The target is the sex-regulated protein janus-A, from Neoptera.

Target sequence: MFIKRILNNSFRNLSNLIKMSIDARLDAVPLVEIDSGIFKYVLIKVYGKEDSDGKESQKSIVRGFLRAEWHADIYEEVSTSIRALGLDCECLGGGRIEHKKNEKRIKVYGYSQGYGKADHEEAKKILLTKYRNYEIECSDEGY

Starting binder sequence: QTPDDEQFEAGLEEILQENYPDSAEHRERARQYYRRQRAALRQLRRLRKAGASPEALEAQEEAVRKAFADRREFWNEYARRA

All structures and changes in binding described here come from computation, and none has been measured.

## Candidate 1: Gln7→Asn and Ala82→Arg

In the starting binder, the first incumbent, Gln7 of helix 1 rests against target Asp119, while the terminal Ala82 has no lasting contact. With both replaced, the candidate is predicted to bind much more weakly. It cannot be placed reliably on the target. One possibility is that the shorter asparagine fails to reach Asp119.

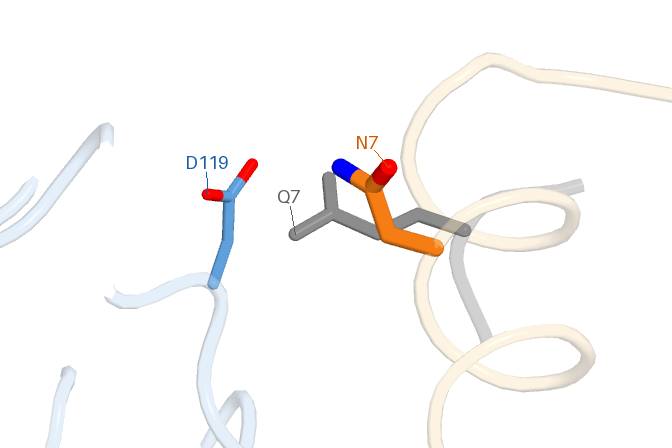
Binder Gln7→Asn beside target Asp119, with the old side chain in gray, the new one in orange and the target in blue. Here and below, any dashes link polar atoms that lie close in one sampled model; the text goes by what most predictions agree on, which may be fewer bonds.

## Candidate 2: Gln7→Ser and Ile15→Tyr

Both replacements lie in helix 1, where Gln7 meets target Asp119 and Ile15 sits against target Tyr111, Gly116 and Lys117. The pair scores far below the incumbent. No dependable bound structure emerges, so lost reach at position 7 and added bulk at position 15 both remain suspects.

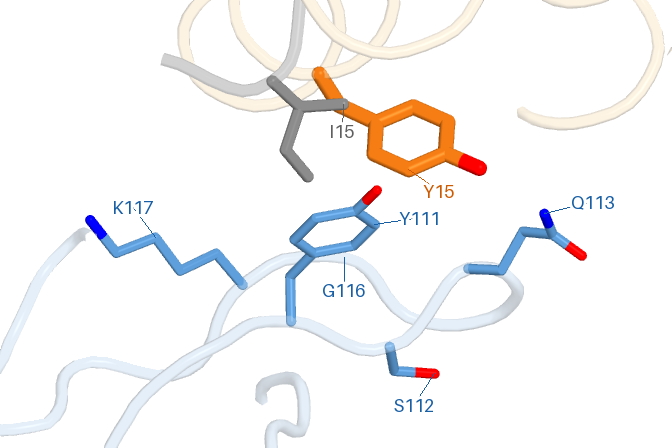
Ile15→Tyr among target Tyr111, Gln113, Gly116 and Lys117.

## Candidate 3: Gln7→Asn and Glu18→Ile

Asparagine again replaces the glutamine facing target Asp119, and isoleucine replaces a helix 1 glutamate that leans on target Tyr111. Together they are predicted to diminish binding sharply. The binder's placement is too uncertain to show which replacement is responsible.

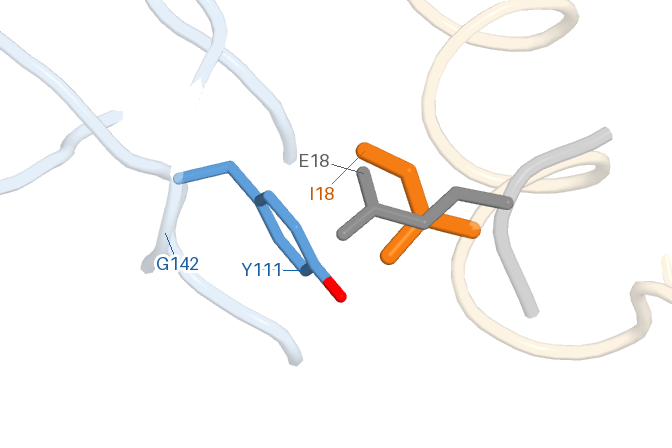
Glu18→Ile, laid onto the incumbent's pose, near target Tyr111 and Gly142.

## Candidate 4: Asp4→Glu and Lys49→Leu

Asp4 in helix 1 forms a salt bridge with target Lys45 and lies near target Glu90, while Lys49 in helix 2 pairs with target Glu50. These replacements are predicted to destabilize the complex severely, and no trustworthy pose results. Glutamate preserves a charge whereas leucine removes one, which makes position 49 the likelier cause.

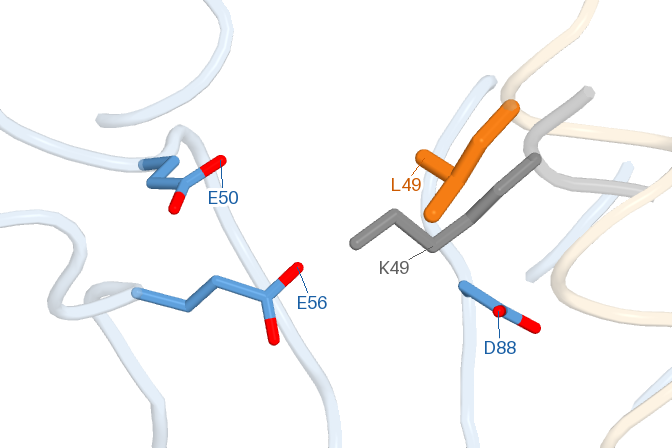
Lys49→Leu with target Glu50, Glu56 and Asp88.

## Candidate 5: Glu18→Lys and Arg45→Ala

Binder Glu18 touches target Tyr111. Arg45, in helix 2, lies against target Tyr47 and forms salt bridges with target Glu56 and Asp88. Predicted binding is far weaker after the two replacements, and the bound geometry is unresolved. Alanine offers neither the reach nor the charge of arginine, although the charge reversal at position 18 may also contribute.

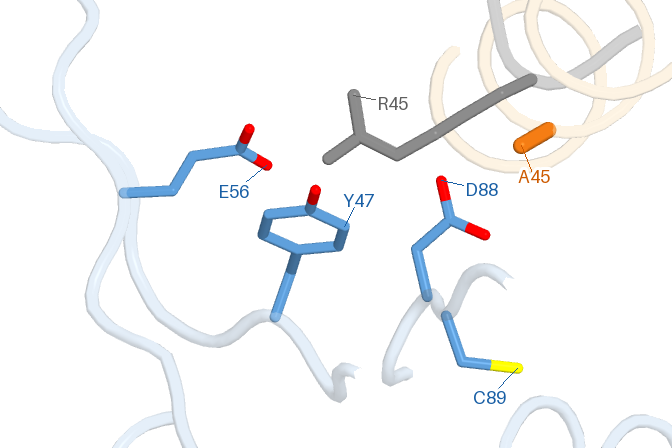
Arg45→Ala, laid onto the incumbent's pose, with target Tyr47, Glu56 and Asp88.

## Candidate 6: Leu41→Met and Phe74→Tyr

Neither Leu41 in helix 2 nor Phe74 in helix 3 touches the target consistently. The candidate is predicted to bind more tightly and becomes the incumbent, carrying both replacements forward. Met41 now lies against target Tyr115, Tyr74 still has no stable partner, and binder Arg71 loses a hydrogen bond to the backbone of target Gln113. Flexible, sulfur-containing methionine suits an aromatic neighbor and plausibly explains the gain, but neither replacement is tested alone.

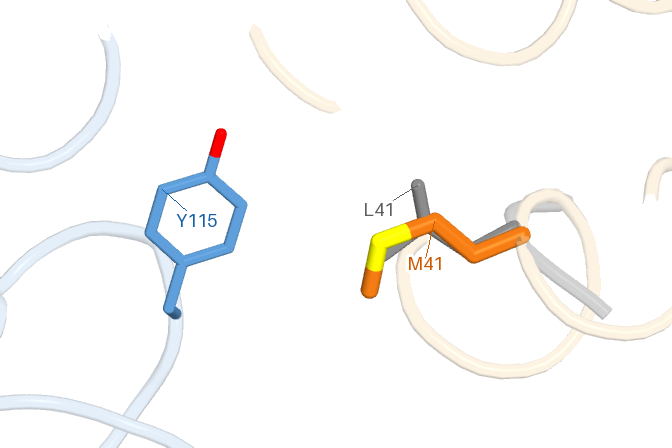
Leu41→Met beside target Tyr115.

## Candidate 7: Tyr34→Leu

Tyr34 in helix 2 presses against target Gln113 and hydrogen-bonds to its backbone. Leucine here scores far below the incumbent. It touches target Gly114 instead, and binder Arg45 loses its packing against target Asp88. Leucine's side chain cannot form hydrogen bonds, so the missing hydroxyl probably accounts for part of the loss.

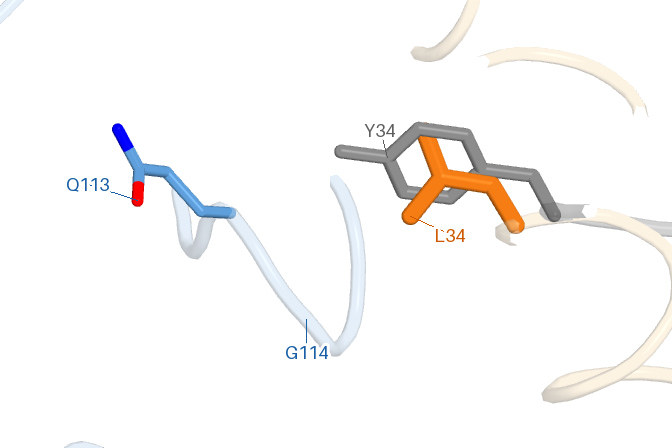
Tyr34→Leu with target Gln113 and Gly114.

## Candidate 8: Thr2→Ser and Gln7→Asn

Thr2, in the binder's opening loop, has no regular partner, whereas Gln7 contacts target Asp119. The combination is predicted to diminish binding greatly and yields no reliable pose. Asn7 has now fared badly alongside three different replacements, which implicates it without isolating it.

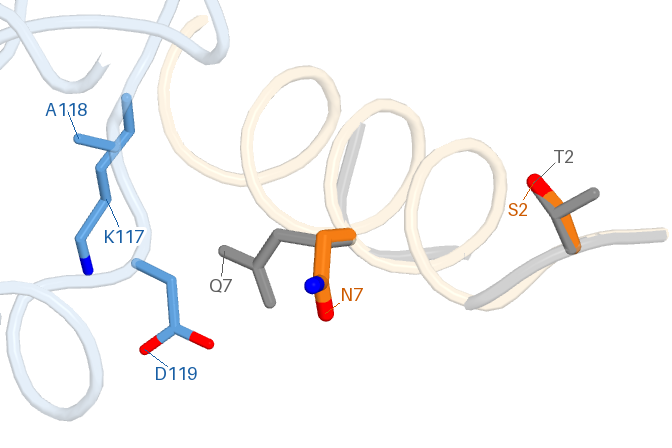
Gln7→Asn and Thr2→Ser with target Lys117, Ala118 and Asp119.

## Candidate 9: Asn19→His and Arg71→Asn

Asn19 in helix 1 hydrogen-bonds to target Tyr111, and Arg71 in helix 3 lies against target Gln113. Replacing both is predicted to stabilize the complex, so this candidate becomes the incumbent. His19 keeps the hydrogen bond and adds packing against Tyr111. Asn71 only grazes target Gln113 and Gly114, while binder Tyr34 gains a further hydrogen bond to Gln113. On this evidence, either replacement could be responsible.

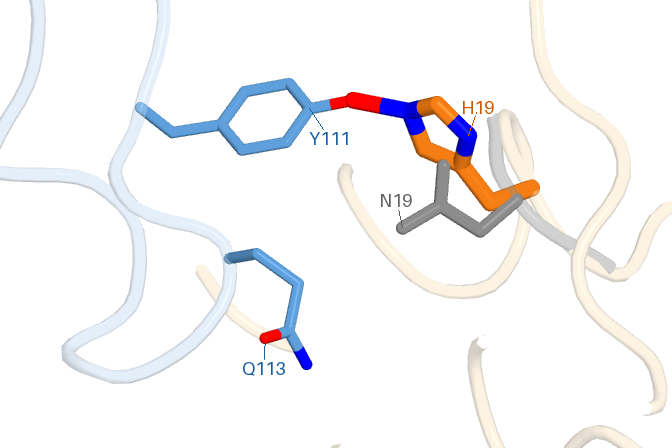
Asn19→His near target Tyr111 and Gln113.

## Candidate 10: Asn71→Arg

Arginine returns in place of the asparagine that brushes target Gln113 and Gly114. This candidate is predicted to bind far more weakly. Binder Arg71 and His19 both press on Gln113, and binder Tyr34 loses its recently gained hydrogen bond. The single replacement shows that asparagine is preferred here, perhaps because arginine crowds Gln113 away from Tyr34.

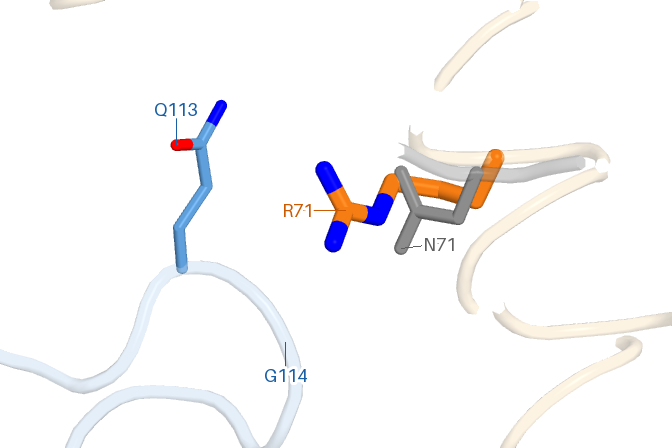
Asn71→Arg beside target Gln113 and Gly114.

## Candidate 11: Lys49→Thr

In the incumbent, Lys49 forms salt bridges with both Glu50 and Glu56 of the target. Threonine is predicted to destabilize the complex markedly. Both bridges disappear, leaving a glancing contact with target Asp88. As candidate 4 also suggests, this acidic patch appears to need a long, positively charged partner.

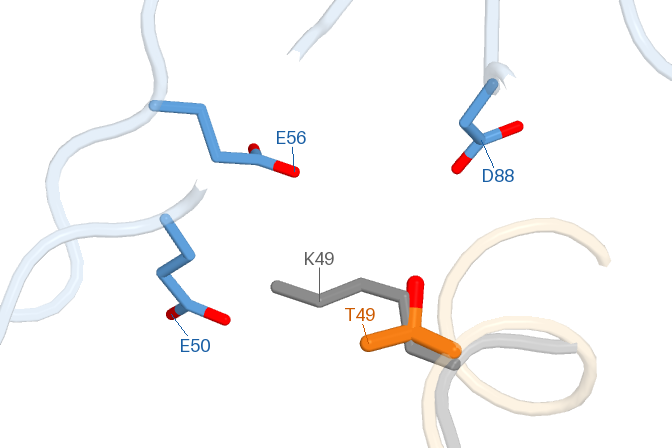
Lys49→Thr with target Glu50, Glu56 and Asp88.

## Candidate 12: Tyr34→Thr and Arg45→Phe

Two helix 2 residues change: Tyr34, which hydrogen-bonds to target Gln113, and Arg45, which engages target Tyr47, Glu56 and Asp88. The result scores far below the incumbent, with no well-defined binding position. Threonine is probably too short to stand in for tyrosine, and phenylalanine cannot form salt bridges, but their effects cannot be separated.

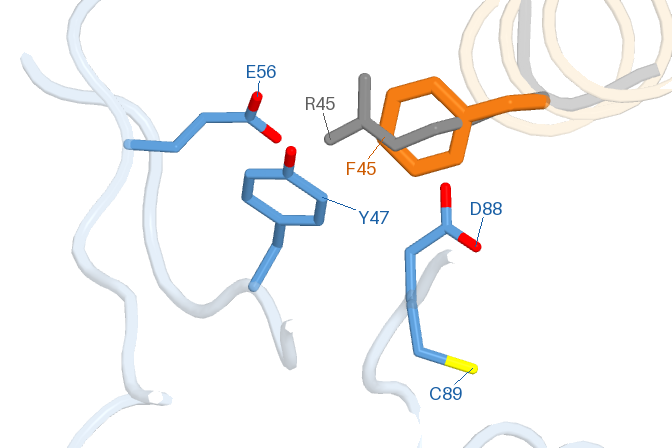
Arg45→Phe, laid onto the incumbent's pose, with target Tyr47, Glu56 and Asp88.

## Candidate 13: Ile15→Tyr and Arg48→Phe

Binder Ile15 nestles against target Tyr111 and Gly116, and Arg48 in helix 2 touches target Arg83 despite their like charges. The aromatic replacements are predicted to diminish binding substantially.

The binder shifts. Phe48 contacts target Arg83, Gly86, Leu87 and Asp88, while Tyr15 meets target Tyr111 and hydrogen-bonds to the backbone of target Gln113. However, binder Asp4 loses its salt bridge, and binder Gln7 and Glu14 lose their packing. The new contacts seem to come at the cost of unseating helix 1.

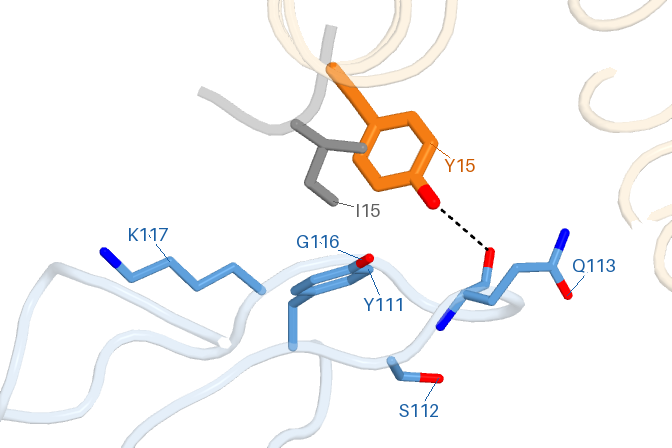
Ile15→Tyr with target Tyr111, Gln113, Gly116 and Lys117.

## Candidate 14: Met41→Trp and Lys49→Met

Binder Met41 contacts target Tyr115, and Lys49 pairs with target Glu50 and Glu56. Much weaker binding is predicted when both are replaced. Trp41 lies against target Glu90 instead, Met49 only skims target Glu56 and Asp88, and binder Asp4 picks up a contact with target Leu92. The lost charge could be explanation enough, so tryptophan's own effect remains uncertain.

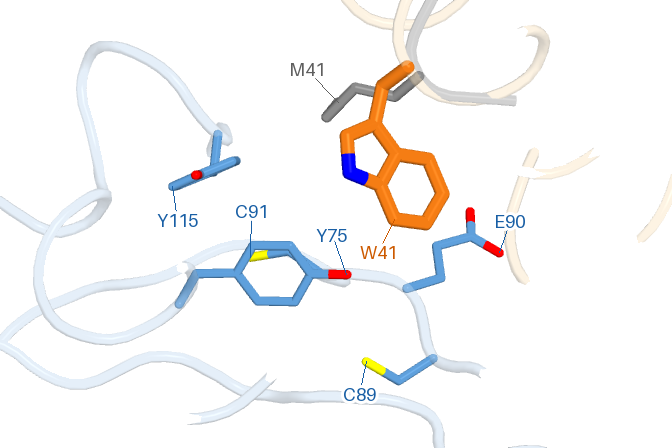
Met41→Trp among target Tyr75, Glu90 and Tyr115.

## Candidate 15: Tyr34→Asp and Arg48→Gln

Aspartate replaces the tyrosine bonded to target Gln113, and glutamine replaces the arginine beside target Arg83. This pairing is predicted to destabilize the complex strongly, and its pose is uncertain. Given candidate 7, losing Tyr34 probably outweighs any relief of charge repulsion at position 48.

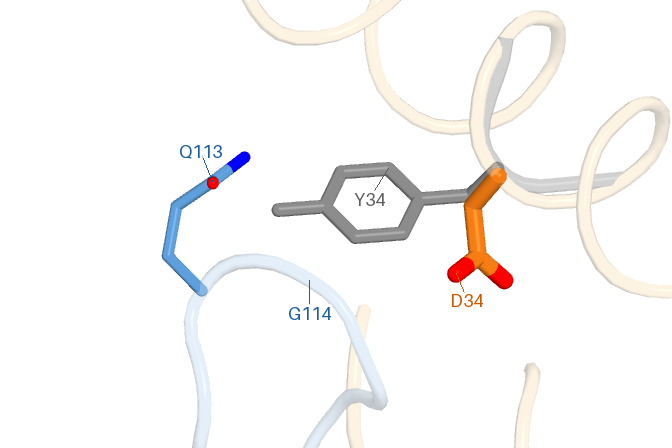
Tyr34→Asp, laid onto the incumbent's pose, near target Gln113 and Gly114.

## Candidate 16: Trp75→Leu

Trp75 in helix 3 rests on target Gln113. With leucine in its place, the candidate scores far below the incumbent. Leu75 still touches Gln113, so the contacts alone do not explain the drop. The broad indole ring may cover that residue better or support the binder's own fold.

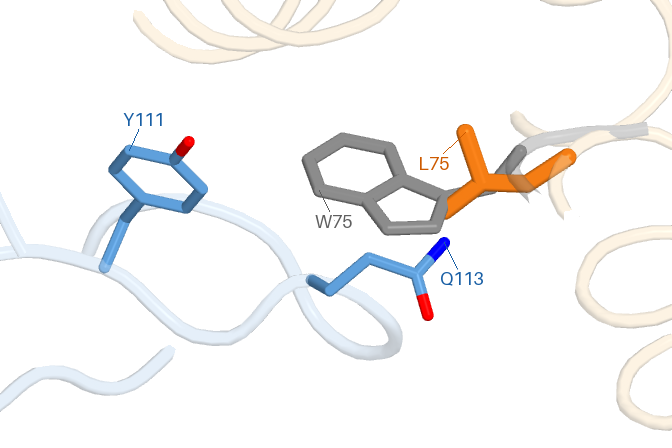
Trp75→Leu beside target Tyr111 and Gln113.

## Candidate 17: Ala40→Leu and Asn71→Arg

Ala40 in helix 2 makes no persistent target contact, and binder Asn71 lightly touches target Gln113 and Gly114. The candidate is predicted to bind much more weakly. Leu40 finds no partner, while binder Arg71 and His19 close in on Gln113. His19 gains a hydrogen bond to that residue, but binder Tyr34 loses one. The resemblance to candidate 10 suggests that arginine is sufficient to cause the loss.

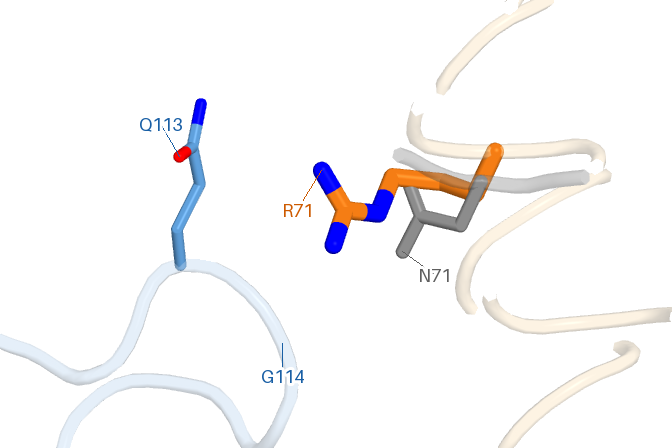
Asn71→Arg with target Gln113 and Gly114.

## Candidate 18: Gln7→Lys

Lysine replaces the helix 1 glutamine that lies against target Asp119. Predicted binding is essentially unchanged, and the incumbent stays. Lys7 keeps the packing and adds salt bridges with target Asp119 and Glu122. The cost of drawing charged groups out of water may cancel their benefit. Set beside the asparagine and serine candidates, this suggests that length matters more than charge here.

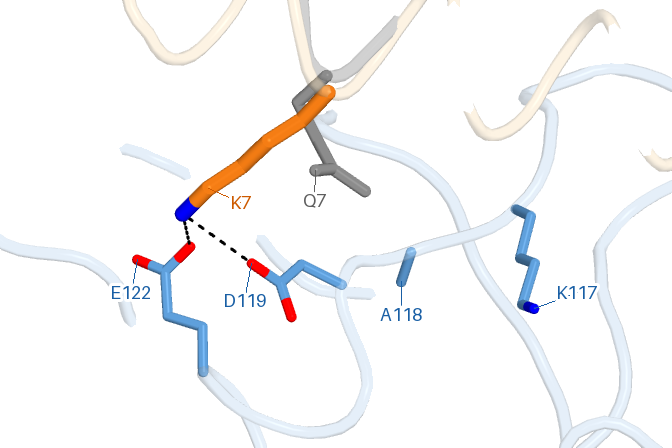
Gln7→Lys with target Lys117, Asp119 and Glu122.

## Candidate 19: His19→Asn

Binder His19, which both hydrogen-bonds to target Tyr111 and leans against it, reverts to asparagine. The replacement is predicted to boost binding and is kept. Asn19 retains the hydrogen bond without the packing, so the contacts offer no clear reason for the gain. The result does indicate that the improvement in candidate 9 comes from Arg71→Asn.

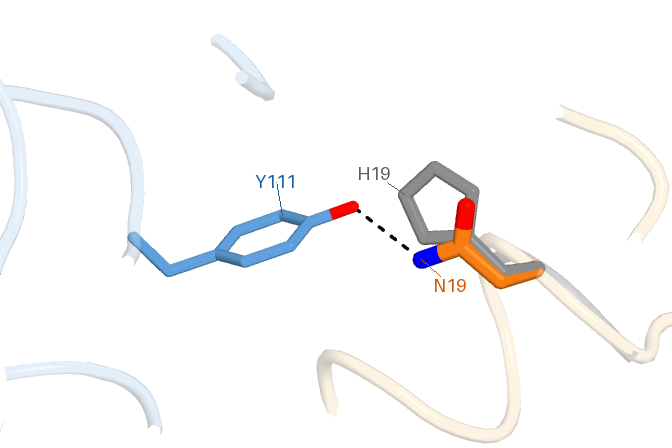
His19→Asn beside target Tyr111.

## What the predictions favor

Candidate 19 is the best design overall. It carries Leu41→Met, Arg71→Asn and Phe74→Tyr, and is predicted to bind far more tightly than the starting binder, with a confidently modelled interface.

Final binder sequence: QTPDDEQFEAGLEEILQENYPDSAEHRERARQYYRRQRAAMRQLRRLRKAGASPEALEAQEEAVRKAFADNREYWNEYARRA

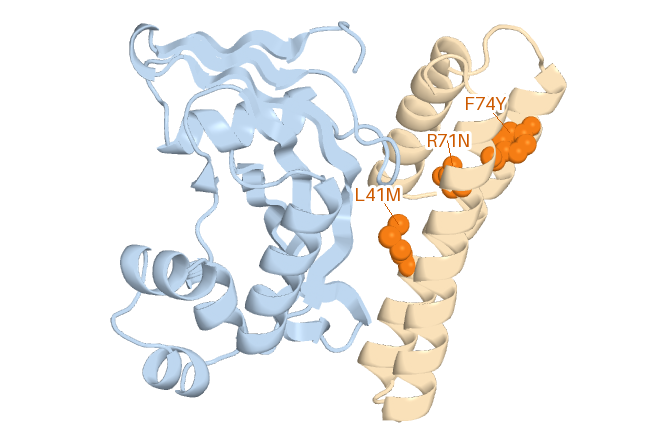
The final complex, with the target in pale blue, the binder in pale orange and side chains that differ from the start as orange spheres.

The predictions favor a binder that surrounds the target loop from Tyr111 to Asp119. Target Gln113 is the focus, forming hydrogen bonds with binder Tyr34, Asn71 and Arg72 and lying against binder Trp75. The preferred side chains are tyrosine at 34, a large aromatic ring at 75, and small amides at 71 and at 19, which faces target Tyr111. Along the same loop, binder Ile15, Met41 and Phe68 supply nonpolar packing, Glu14 a salt bridge, and Gln37 and Arg81 hydrogen bonds, though none of these is tested alone. Position 7 accepts a long polar residue, either glutamine or lysine.

The predictions also favor long, positive side chains on helix 2. Binder Arg45 and Lys49 engage the acidic patch of target Glu50, Glu56 and Asp88, and the untested Arg42 pairs with target Glu90.

They disfavor removing those charges at 45 and 49, shrinking Tyr34 or Trp75, and placing arginine at 71. Short side chains at 7 and tyrosine at 15 also look unfavorable, although, as at 45, the evidence comes only from paired replacements. Extra contacts alone do not ensure tighter predicted binding, and at positions 19 and 71 the smaller residue scores above the larger.